The starting design was a nanobody against the growth inhibitor PemK from Rhizobiaceae, and it sat across one of the target's loops, held by residues from all three CDRs and the framework. Every structure and binding outcome here was computed, and none was checked by experiment.

Target sequence: MIRIERGSIYTVTAKGAYTGKPRPAIVLQTADLRLESIIVLPLTTDSVEESIVRVGIPPSASNGLRILSYAMCDKISTVPVANLKEKIGRIDDLELKKIEAALLTVLGFSD

Starting nanobody: QVQLQESGGGLVQAGGSLRLSCAASGTIFRNNQIGWYRQAPGKEREFVATITRGGNAGYADSVKGRFTISRDNAKNTVYLQMNSLKPEDTAVYYCAVIRDSMYYTKDTHDYWGQGTQVTVSS

This is the structural model for those sequences.
């Protein structure tokens, strides 16, 4: 049984279990849930600056990213677990806390 | 075809400074995030620093606070200012454009410079 931890980065297919171009996403869902779907946060390099909805994540040995990437905190999505293909790495706790703070703001919990 | 050209490497004593340059074609420069990577003898190539088209920079933990990446849009050039150099910074330094944003299951058209040697003596 594969345990999928929060903060892990996986490649995710957009259209079915093994079709479409894989894209990296951060797992947000607690590993304590065992559902057929999983909540993820997509990453992009199209952003040119940080903002309330874009948290910058530079490459590191642990996270496996190749260039500076941004978590798209306004683009939370749910995907089938079968669509998670390859684990790239895991973000560190400081990066995860920054993402969590941004998500609280985006979801209106910090008003 | 040469897309990226590094310069500015050399021999420097520990505690010293060097500035690396990466000249890019205008198309490469305008359309891409450009980064510095290094490879020490017997080690894997590792990320050093990167800068987006908008000027946002990211750094490896090992160089944070000592190295600064910048870009000069008029000269289509990215710079890596390396201060407080340590013997552990000895490596061949490459500038690169990584074309797939996050991850490749298959490699695509990355652009790499030829590399410039930086040697830091104690």
């Amino acid at each position: 049984m594969i345990r999928i931890e929060r903060g892990s980065i996986y490649t995710v297919t957009a259209k079915g279990a093994y079709t479409g171009k894989p894209r990296p996403a951060i797992v947000l869902q607690t590993a304590d849930l065992r559902l057929e779907s999983i909540i993820v946060l997509p990453l992009t390099t199209d952003s040119v600056e940080e903002s309330i909805v874009r948290v910058g994540i530079p490459p590191s040995a642990s996270n496996g990213l190749r260039i500076l990437s941004y978590a798209m905190c306004d683009k939370i999505s749910t995907v089938p677990v079968a669509n998670l293909k390859e684990k790239i790495g895991r973000i560190d706790d400081l990066e995860l806390k920054k993402i969590e703070a941004a998500l609280l703001t985006v979801l209106g919990f910090s008003d | 075809q040469v897309q990226l050209q590094e310069s500015g490497g050399g021999l420097v004593q520990a505690g010293g400074s060097l500035r690396l340059s990466c000249a890019a074609s205008g198309t490469i420069f305008r359309n891409n995030q450009i980064g510095w990577y290094r490879q020490a003898p017997g080690k894997e190539r590792e990320f050093v620093a990167t800068i987006t088209r908008g000027g946002n920079a990211g750094y490896a933990d090992s160089v944070k606070g000592r190295f600064t990446i910048s870009r000069d849009n008029a000269k289509n050039t990215v710079y890596l200012q390396m201060n407080s150099l340590k013997p552990e910074d000895t490596a061949v330094y490459y500038c690169a454009v990584i074309r797939d944003s996050m991850y490749y299951t298959k490699d695509t058209h990355d652009y790499w410079g030829q590399g410039t040697q930086v040697t830091v003596s104690s």

Numbering runs sequentially along each chain and follows no antibody scheme. The target's R66 received a backbone hydrogen bond from the binder's Y37 and formed a salt bridge with the binder's D110. The binder's I98 rested against the target's R66 and I67, while Q33 in CDR1 lay against the target's I67 and L68 and hydrogen-bonded to the L68 backbone. Further out, the binder's F47, T50, S101, M102 and Y103 met the target's P59, L68, T45, P24 and I88, respectively.

The G54Q/Y104F variant's predicted binding paralleled that of the starting design, which remained the incumbent, or best design so far. Neither original residue had a steady contact. In CDR2, Q54 now grazed the target's S47, and in CDR3, F104 leaned on the target's R66. The binder's D100 also paired with the target's K21, but these additions brought no net benefit.

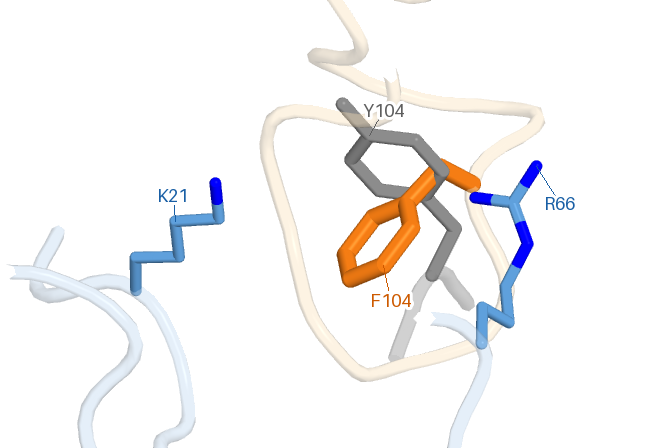
Y104F near the target's K21 and R66, with the old side chain in gray, the new one in orange and target residues in blue. Here and below, any dashes link polar atoms that lie close in one sampled model; only those that persist from model to model count as bonds in the text.

Relative to the incumbent, T50S made the nanobody a better predicted binder, and it was carried forward. This CDR2 threonine had pressed against the target's L68, whereas serine, one methyl group smaller, only brushed I67 and L68. The binder's Q33 also lost its packing on L68. A gain with less contact suggests that the branched threonine had been slightly too bulky.

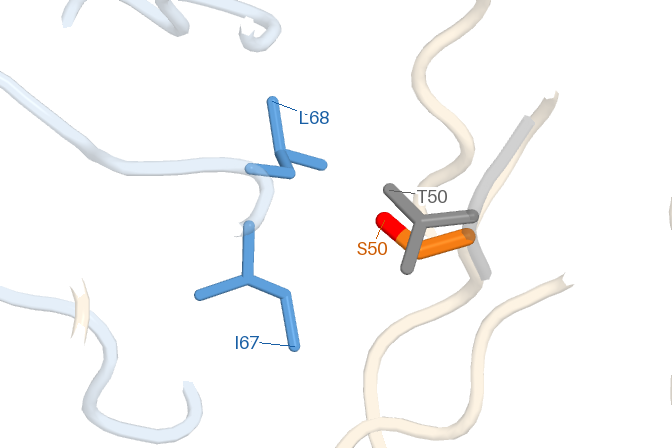
T50S beside the target's I67 and L68.

Versus the incumbent, N56G/D100G/H109N was predicted to bind better and took its place. In CDR2, N56 had skimmed several residues, including the target's V48, E49 and E50, while G56 made a backbone-to-backbone hydrogen bond with V48. The binder's T52 also engaged that valine, and Q33 regained its packing on the target's L68. In CDR3, G100 gave up the aspartate's bonds to the target's K21 and R66, and position 109 had no steady contact either way. Glycine may have let CDR2 approach more closely, though no swap could be credited alone.

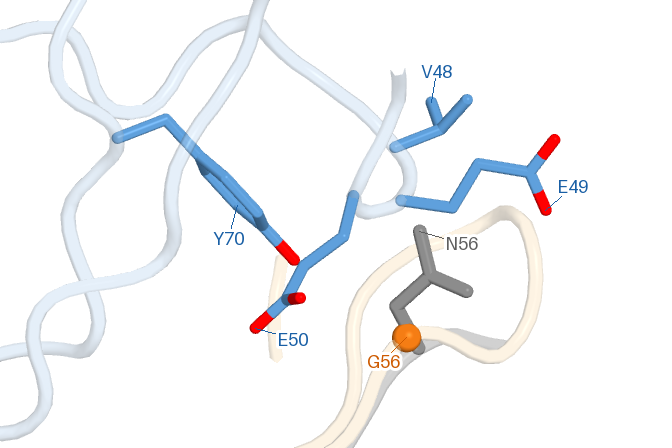
N56G with the target's V48, E49, E50 and Y70.

What G56N/T108D/N109P did, basically, was reduce predicted binding sharply. The restored asparagine traded the hydrogen bond with the target's V48 for contacts with E49 and E50. In CDR3, D108 turned a light touch on the target's R66 into a salt bridge, and P109 grazed the target's I67. However, the pose shifted, and the binder's Q33 came off the target's I67 and L68. The new polar contacts apparently could not make up for the old seating.

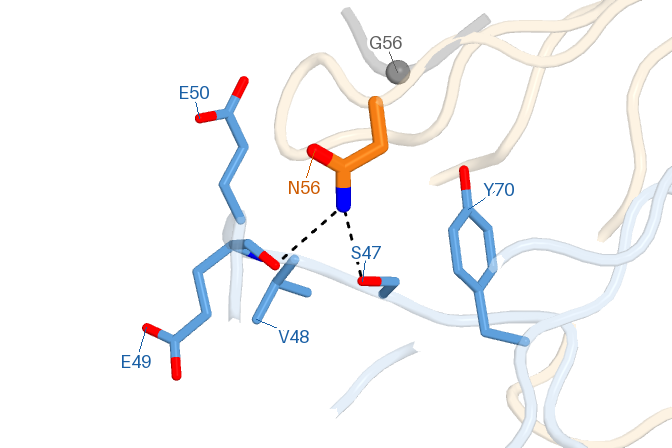
G56N with the target's S47, V48, E49, E50 and Y70.

With Y104R, the model suggested, the nanobody might well bind just as before, so the incumbent stayed. The tyrosine had by now settled against the target's G64 and R66, which arginine only skimmed. Elsewhere, the binder's D107 paired with the target's K21, while R53 left the target's V48. Position 104 seemed tolerant even of a positive charge near R66.

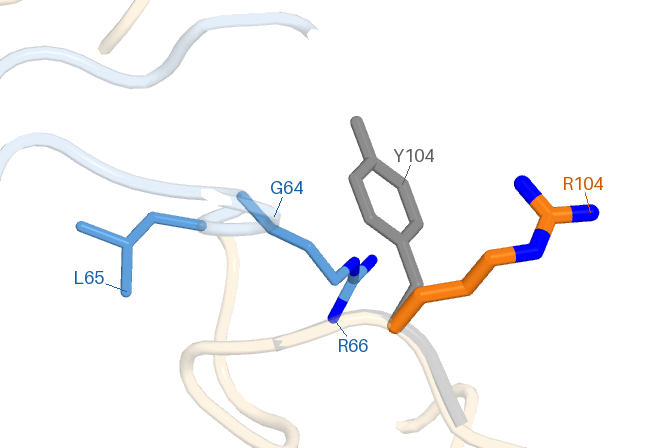
Y104R near the target's G64, L65 and R66.

The G58V variant's predicted binding fell far short of the incumbent's. This CDR2 glycine had lain just within reach of the target's P58 and L68, and valine packed against both. In exchange, the binder's Q33 lost its packing on the target's L68, T52 left the target's Y70, and G56 lost its hydrogen bond to the target's V48. The added side chain probably acted as a wedge.

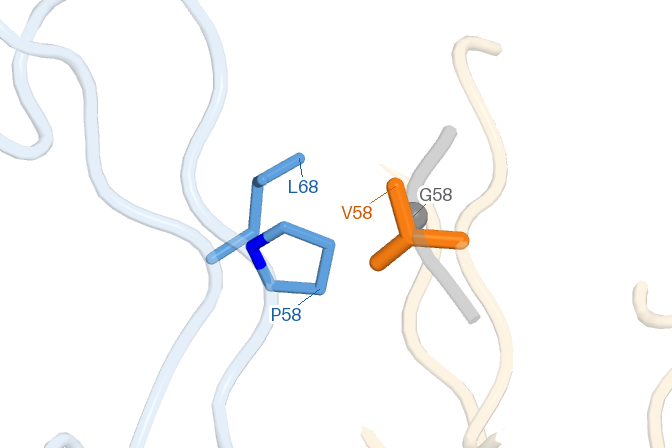
G58V against the target's P58 and L68.

Relative to the incumbent, Q33K made the nanobody a far poorer predicted binder. Glutamine had both packed on the target's I67 and L68 and hydrogen-bonded to the L68 backbone, whereas the lysine variant could not be placed reliably. A neutral amide plausibly suited this spot, where backbone meets hydrophobic side chains and a charge would be costly to bury.

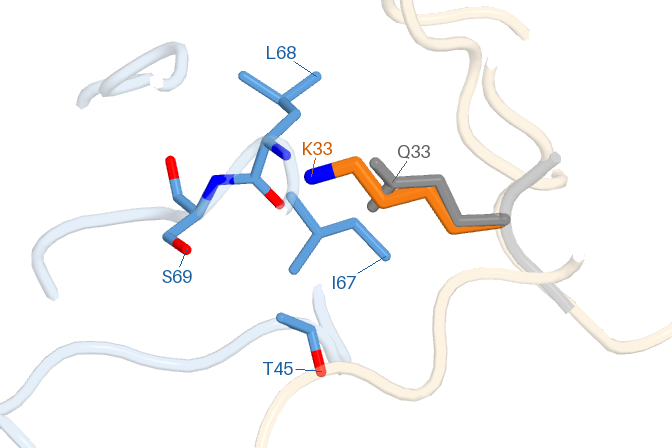
Q33K, laid onto the earlier design's pose, with the target's T45, I67, L68 and S69.

Versus the incumbent, D110K was predicted to bind far worse. The CDR3 aspartate had formed a salt bridge with the target's R66, and with lysine no dependable binding mode emerged. Reversing the charge presumably turned an attraction into a repulsion.

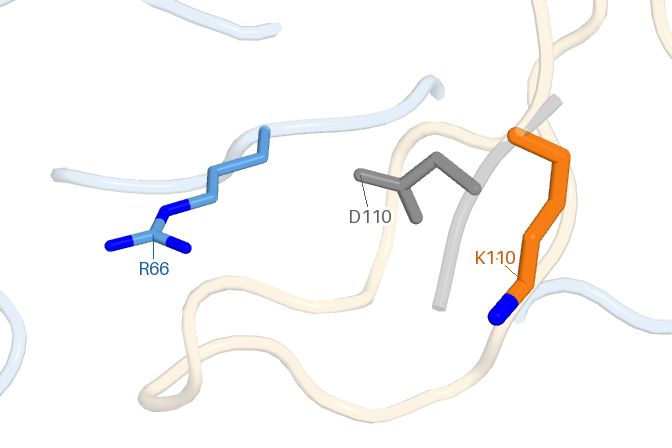
D110K and the target's R66.

What S50A/G55N did was boost predicted binding, and this variant became the incumbent. Alanine packed on the target's L68 where serine had only brushed it. Nearby in CDR2, N55 had no steady contact, dropping glycine's faint one with the target's V48, and the binder's F47 gained contact with the target's P58. A small nonpolar group facing leucine is an appealing explanation, but the two swaps were not separated.

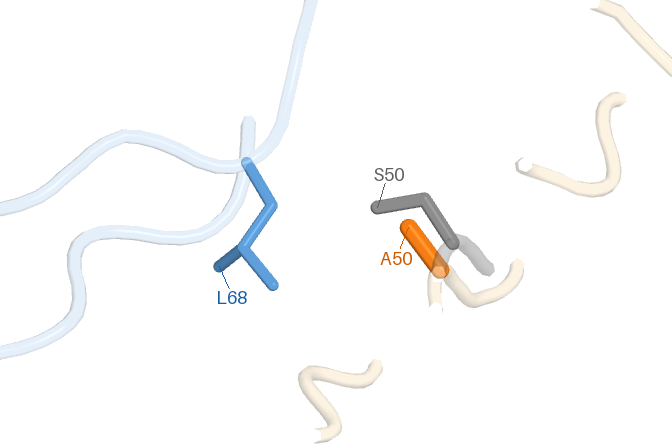
S50A facing the target's L68.

With T105S, the nanobody was expected to bind much as before, and the swap was not kept. The CDR3 threonine had no steady partner, while serine rested against the target's R66. That extra contact appeared to be worth little.

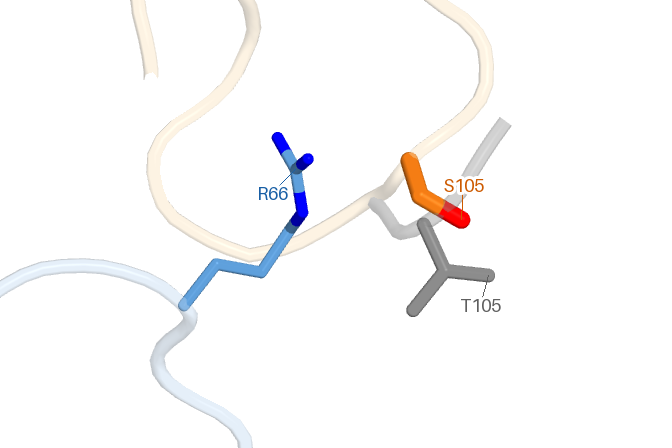
T105S near the target's R66.

The Y59P/S101D/M102F variant underperformed the incumbent in predicted binding. Position 59 grazed the target's P58 either way, and D101 kept serine's backbone hydrogen bond to the target's R66 while adding a salt bridge to K21. The binder's M102 had nestled among the target's P24, L43, T44, T45 and I67. Phenylalanine preserved its backbone bond to R66 but lost T44 and I67. A rigid ring may fit this pocket less well than flexible methionine, although the other swaps could have contributed.

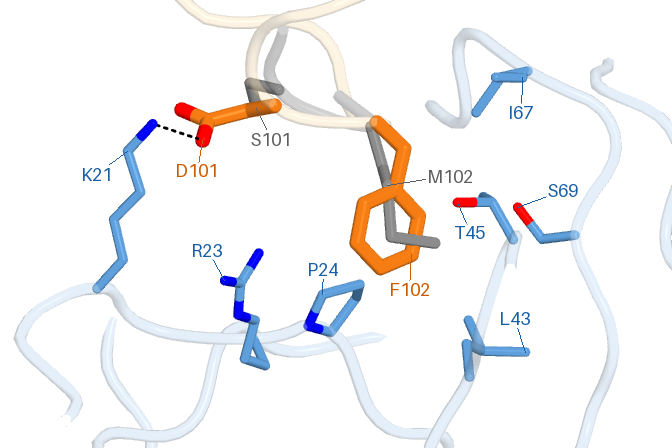
M102F and S101D with target residues including K21, P24, L43, T45 and I67.

Relative to the incumbent, Y104L made the nanobody an equivalent predicted binder and was not adopted. Tyrosine had only a glancing contact with the target's R66 in this background, and leucine touched G64 and R66 just as lightly. The aromatic ring seemed dispensable.

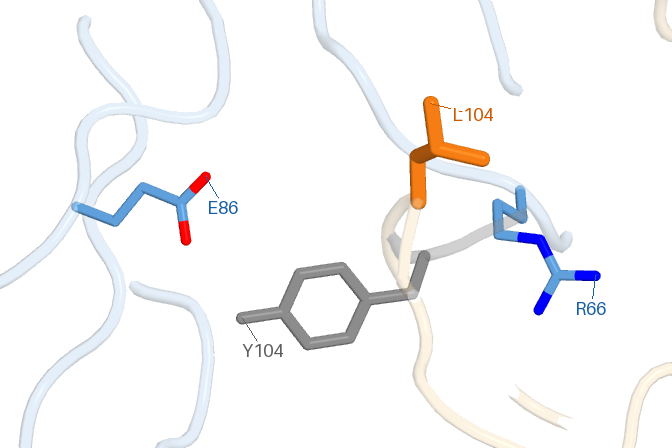
Y104L near the target's R66 and E86.

Versus the incumbent, Q33L/Y103I/Y104D was predicted to bind far worse, and it yielded no trustworthy pose. Leucine could not reproduce glutamine's side-chain hydrogen bond to the target's L68. Isoleucine replaced a CDR3 ring that had spanned the target's T11, P24 and I88, and aspartate replaced a tyrosine that merely grazed the target's R66. The first two swaps were the likelier causes, given the earlier tolerance at position 104.

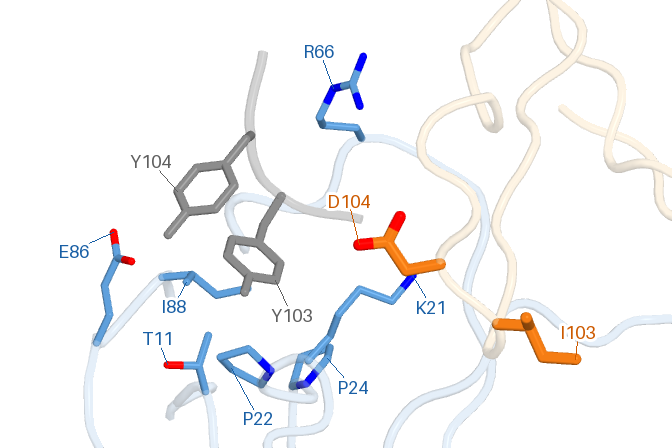
Y103I and Y104D, laid onto the earlier design's pose, with target residues including T11, P24, R66 and I88.

What G58Y/M102I did was cut predicted binding steeply. Where glycine had just reached the target's L68, tyrosine pressed on the target's G56, P58, L68 and Y70, and the binder's T52 again lost Y70. I102 kept the backbone bond to the target's R66 and gained L65, but no longer reached L43 or T44. Crowding at position 58 and a less complete fit at 102 may both have mattered.

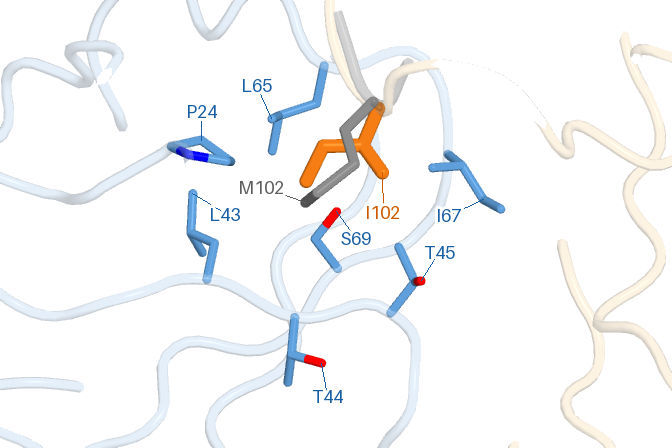
M102I among the target's P24, L43, T44, T45, L65, I67 and S69.

With A50T/G100W, the nanobody was expected to bind far less avidly. Threonine packed on the target's L68, as alanine had. Tryptophan lay against the target's K21, replacing glycine's slight contact with R66. Meanwhile, the binder's S101 lost its backbone hydrogen bond to the target's R66, and F47 left the target's P58. Added bulk at either position might have disturbed the fit, and threonine had already fared worse than serine at 50.

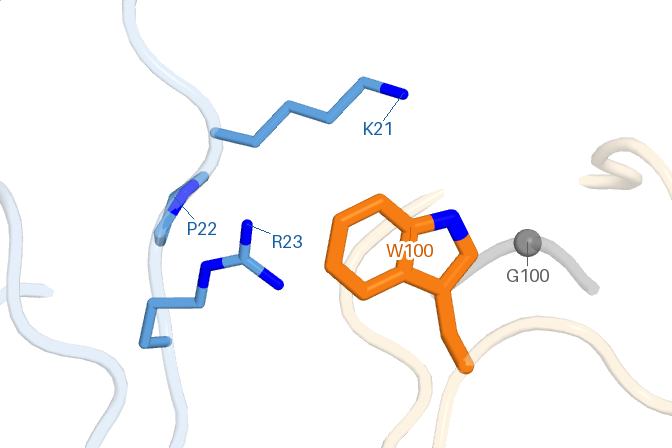
G100W near the target's K21, P22 and R23, with the old binder laid onto the new pose.

The R53S/G58S variant's predicted binding lagged far behind the incumbent's. The CDR2 arginine had packed on the target's V48, while S53 only grazed the target's S47. S58 pressed on the target's L68, which glycine had scarcely met. Even serine may have been too large at 58, though the loss of arginine's packing could also explain the drop.

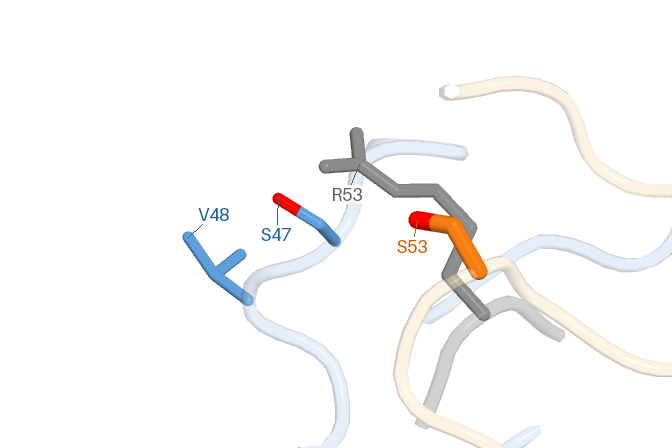
R53S near the target's S47 and V48.

The best design overall was therefore the S50A/G55N variant, which differed from the start by T50A/G55N/N56G/D100G/H109N. It had a confidently modelled interface and far better predicted binding than the starting design, although its D61 lay close to the target's like-charged D92.

Final nanobody: QVQLQESGGGLVQAGGSLRLSCAASGTIFRNNQIGWYRQAPGKEREFVAAITRGNGAGYADSVKGRFTISRDNAKNTVYLQMNSLKPEDTAVYYCAVIRGSMYYTKDTNDYWGQGTQVTVSS

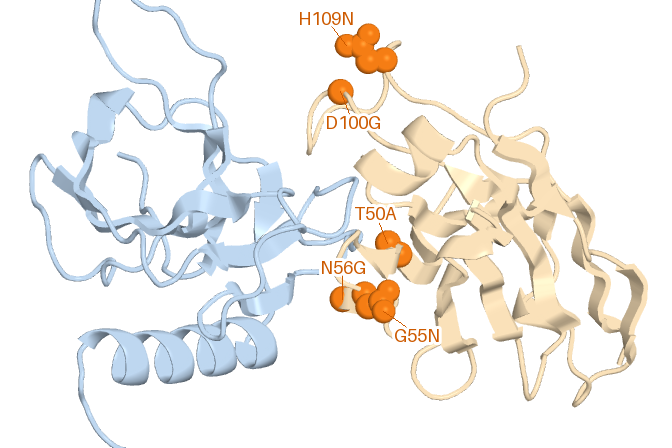
The final complex, with the target in pale blue, the binder in pale orange and the side chains that differ from the start as orange spheres.

For this target, the predictions favored a binder seated closely on the loop from R66 to L68. On the binder, that meant glutamine at 33 to combine packing with a hydrogen bond, aspartate at 110 to pair with the target's R66, and Y37, S101 and M102 hydrogen-bonding with that arginine. Flexible methionine at 102 and aromatic tyrosine at 103 covered the patch around the target's P24, with F47, T52, R53 and I98 supplying further packing. The better designs had alanine or serine at 50 and glycine at 56, 58 and 100, although the glycines at 56 and 100 were never tested alone. Positions 104 and 105 tolerated change without reward. The predictions argued against a positive charge at 33 or 110, any side chain at 58, and extra contacts gained at the expense of the close fit around the target's L68.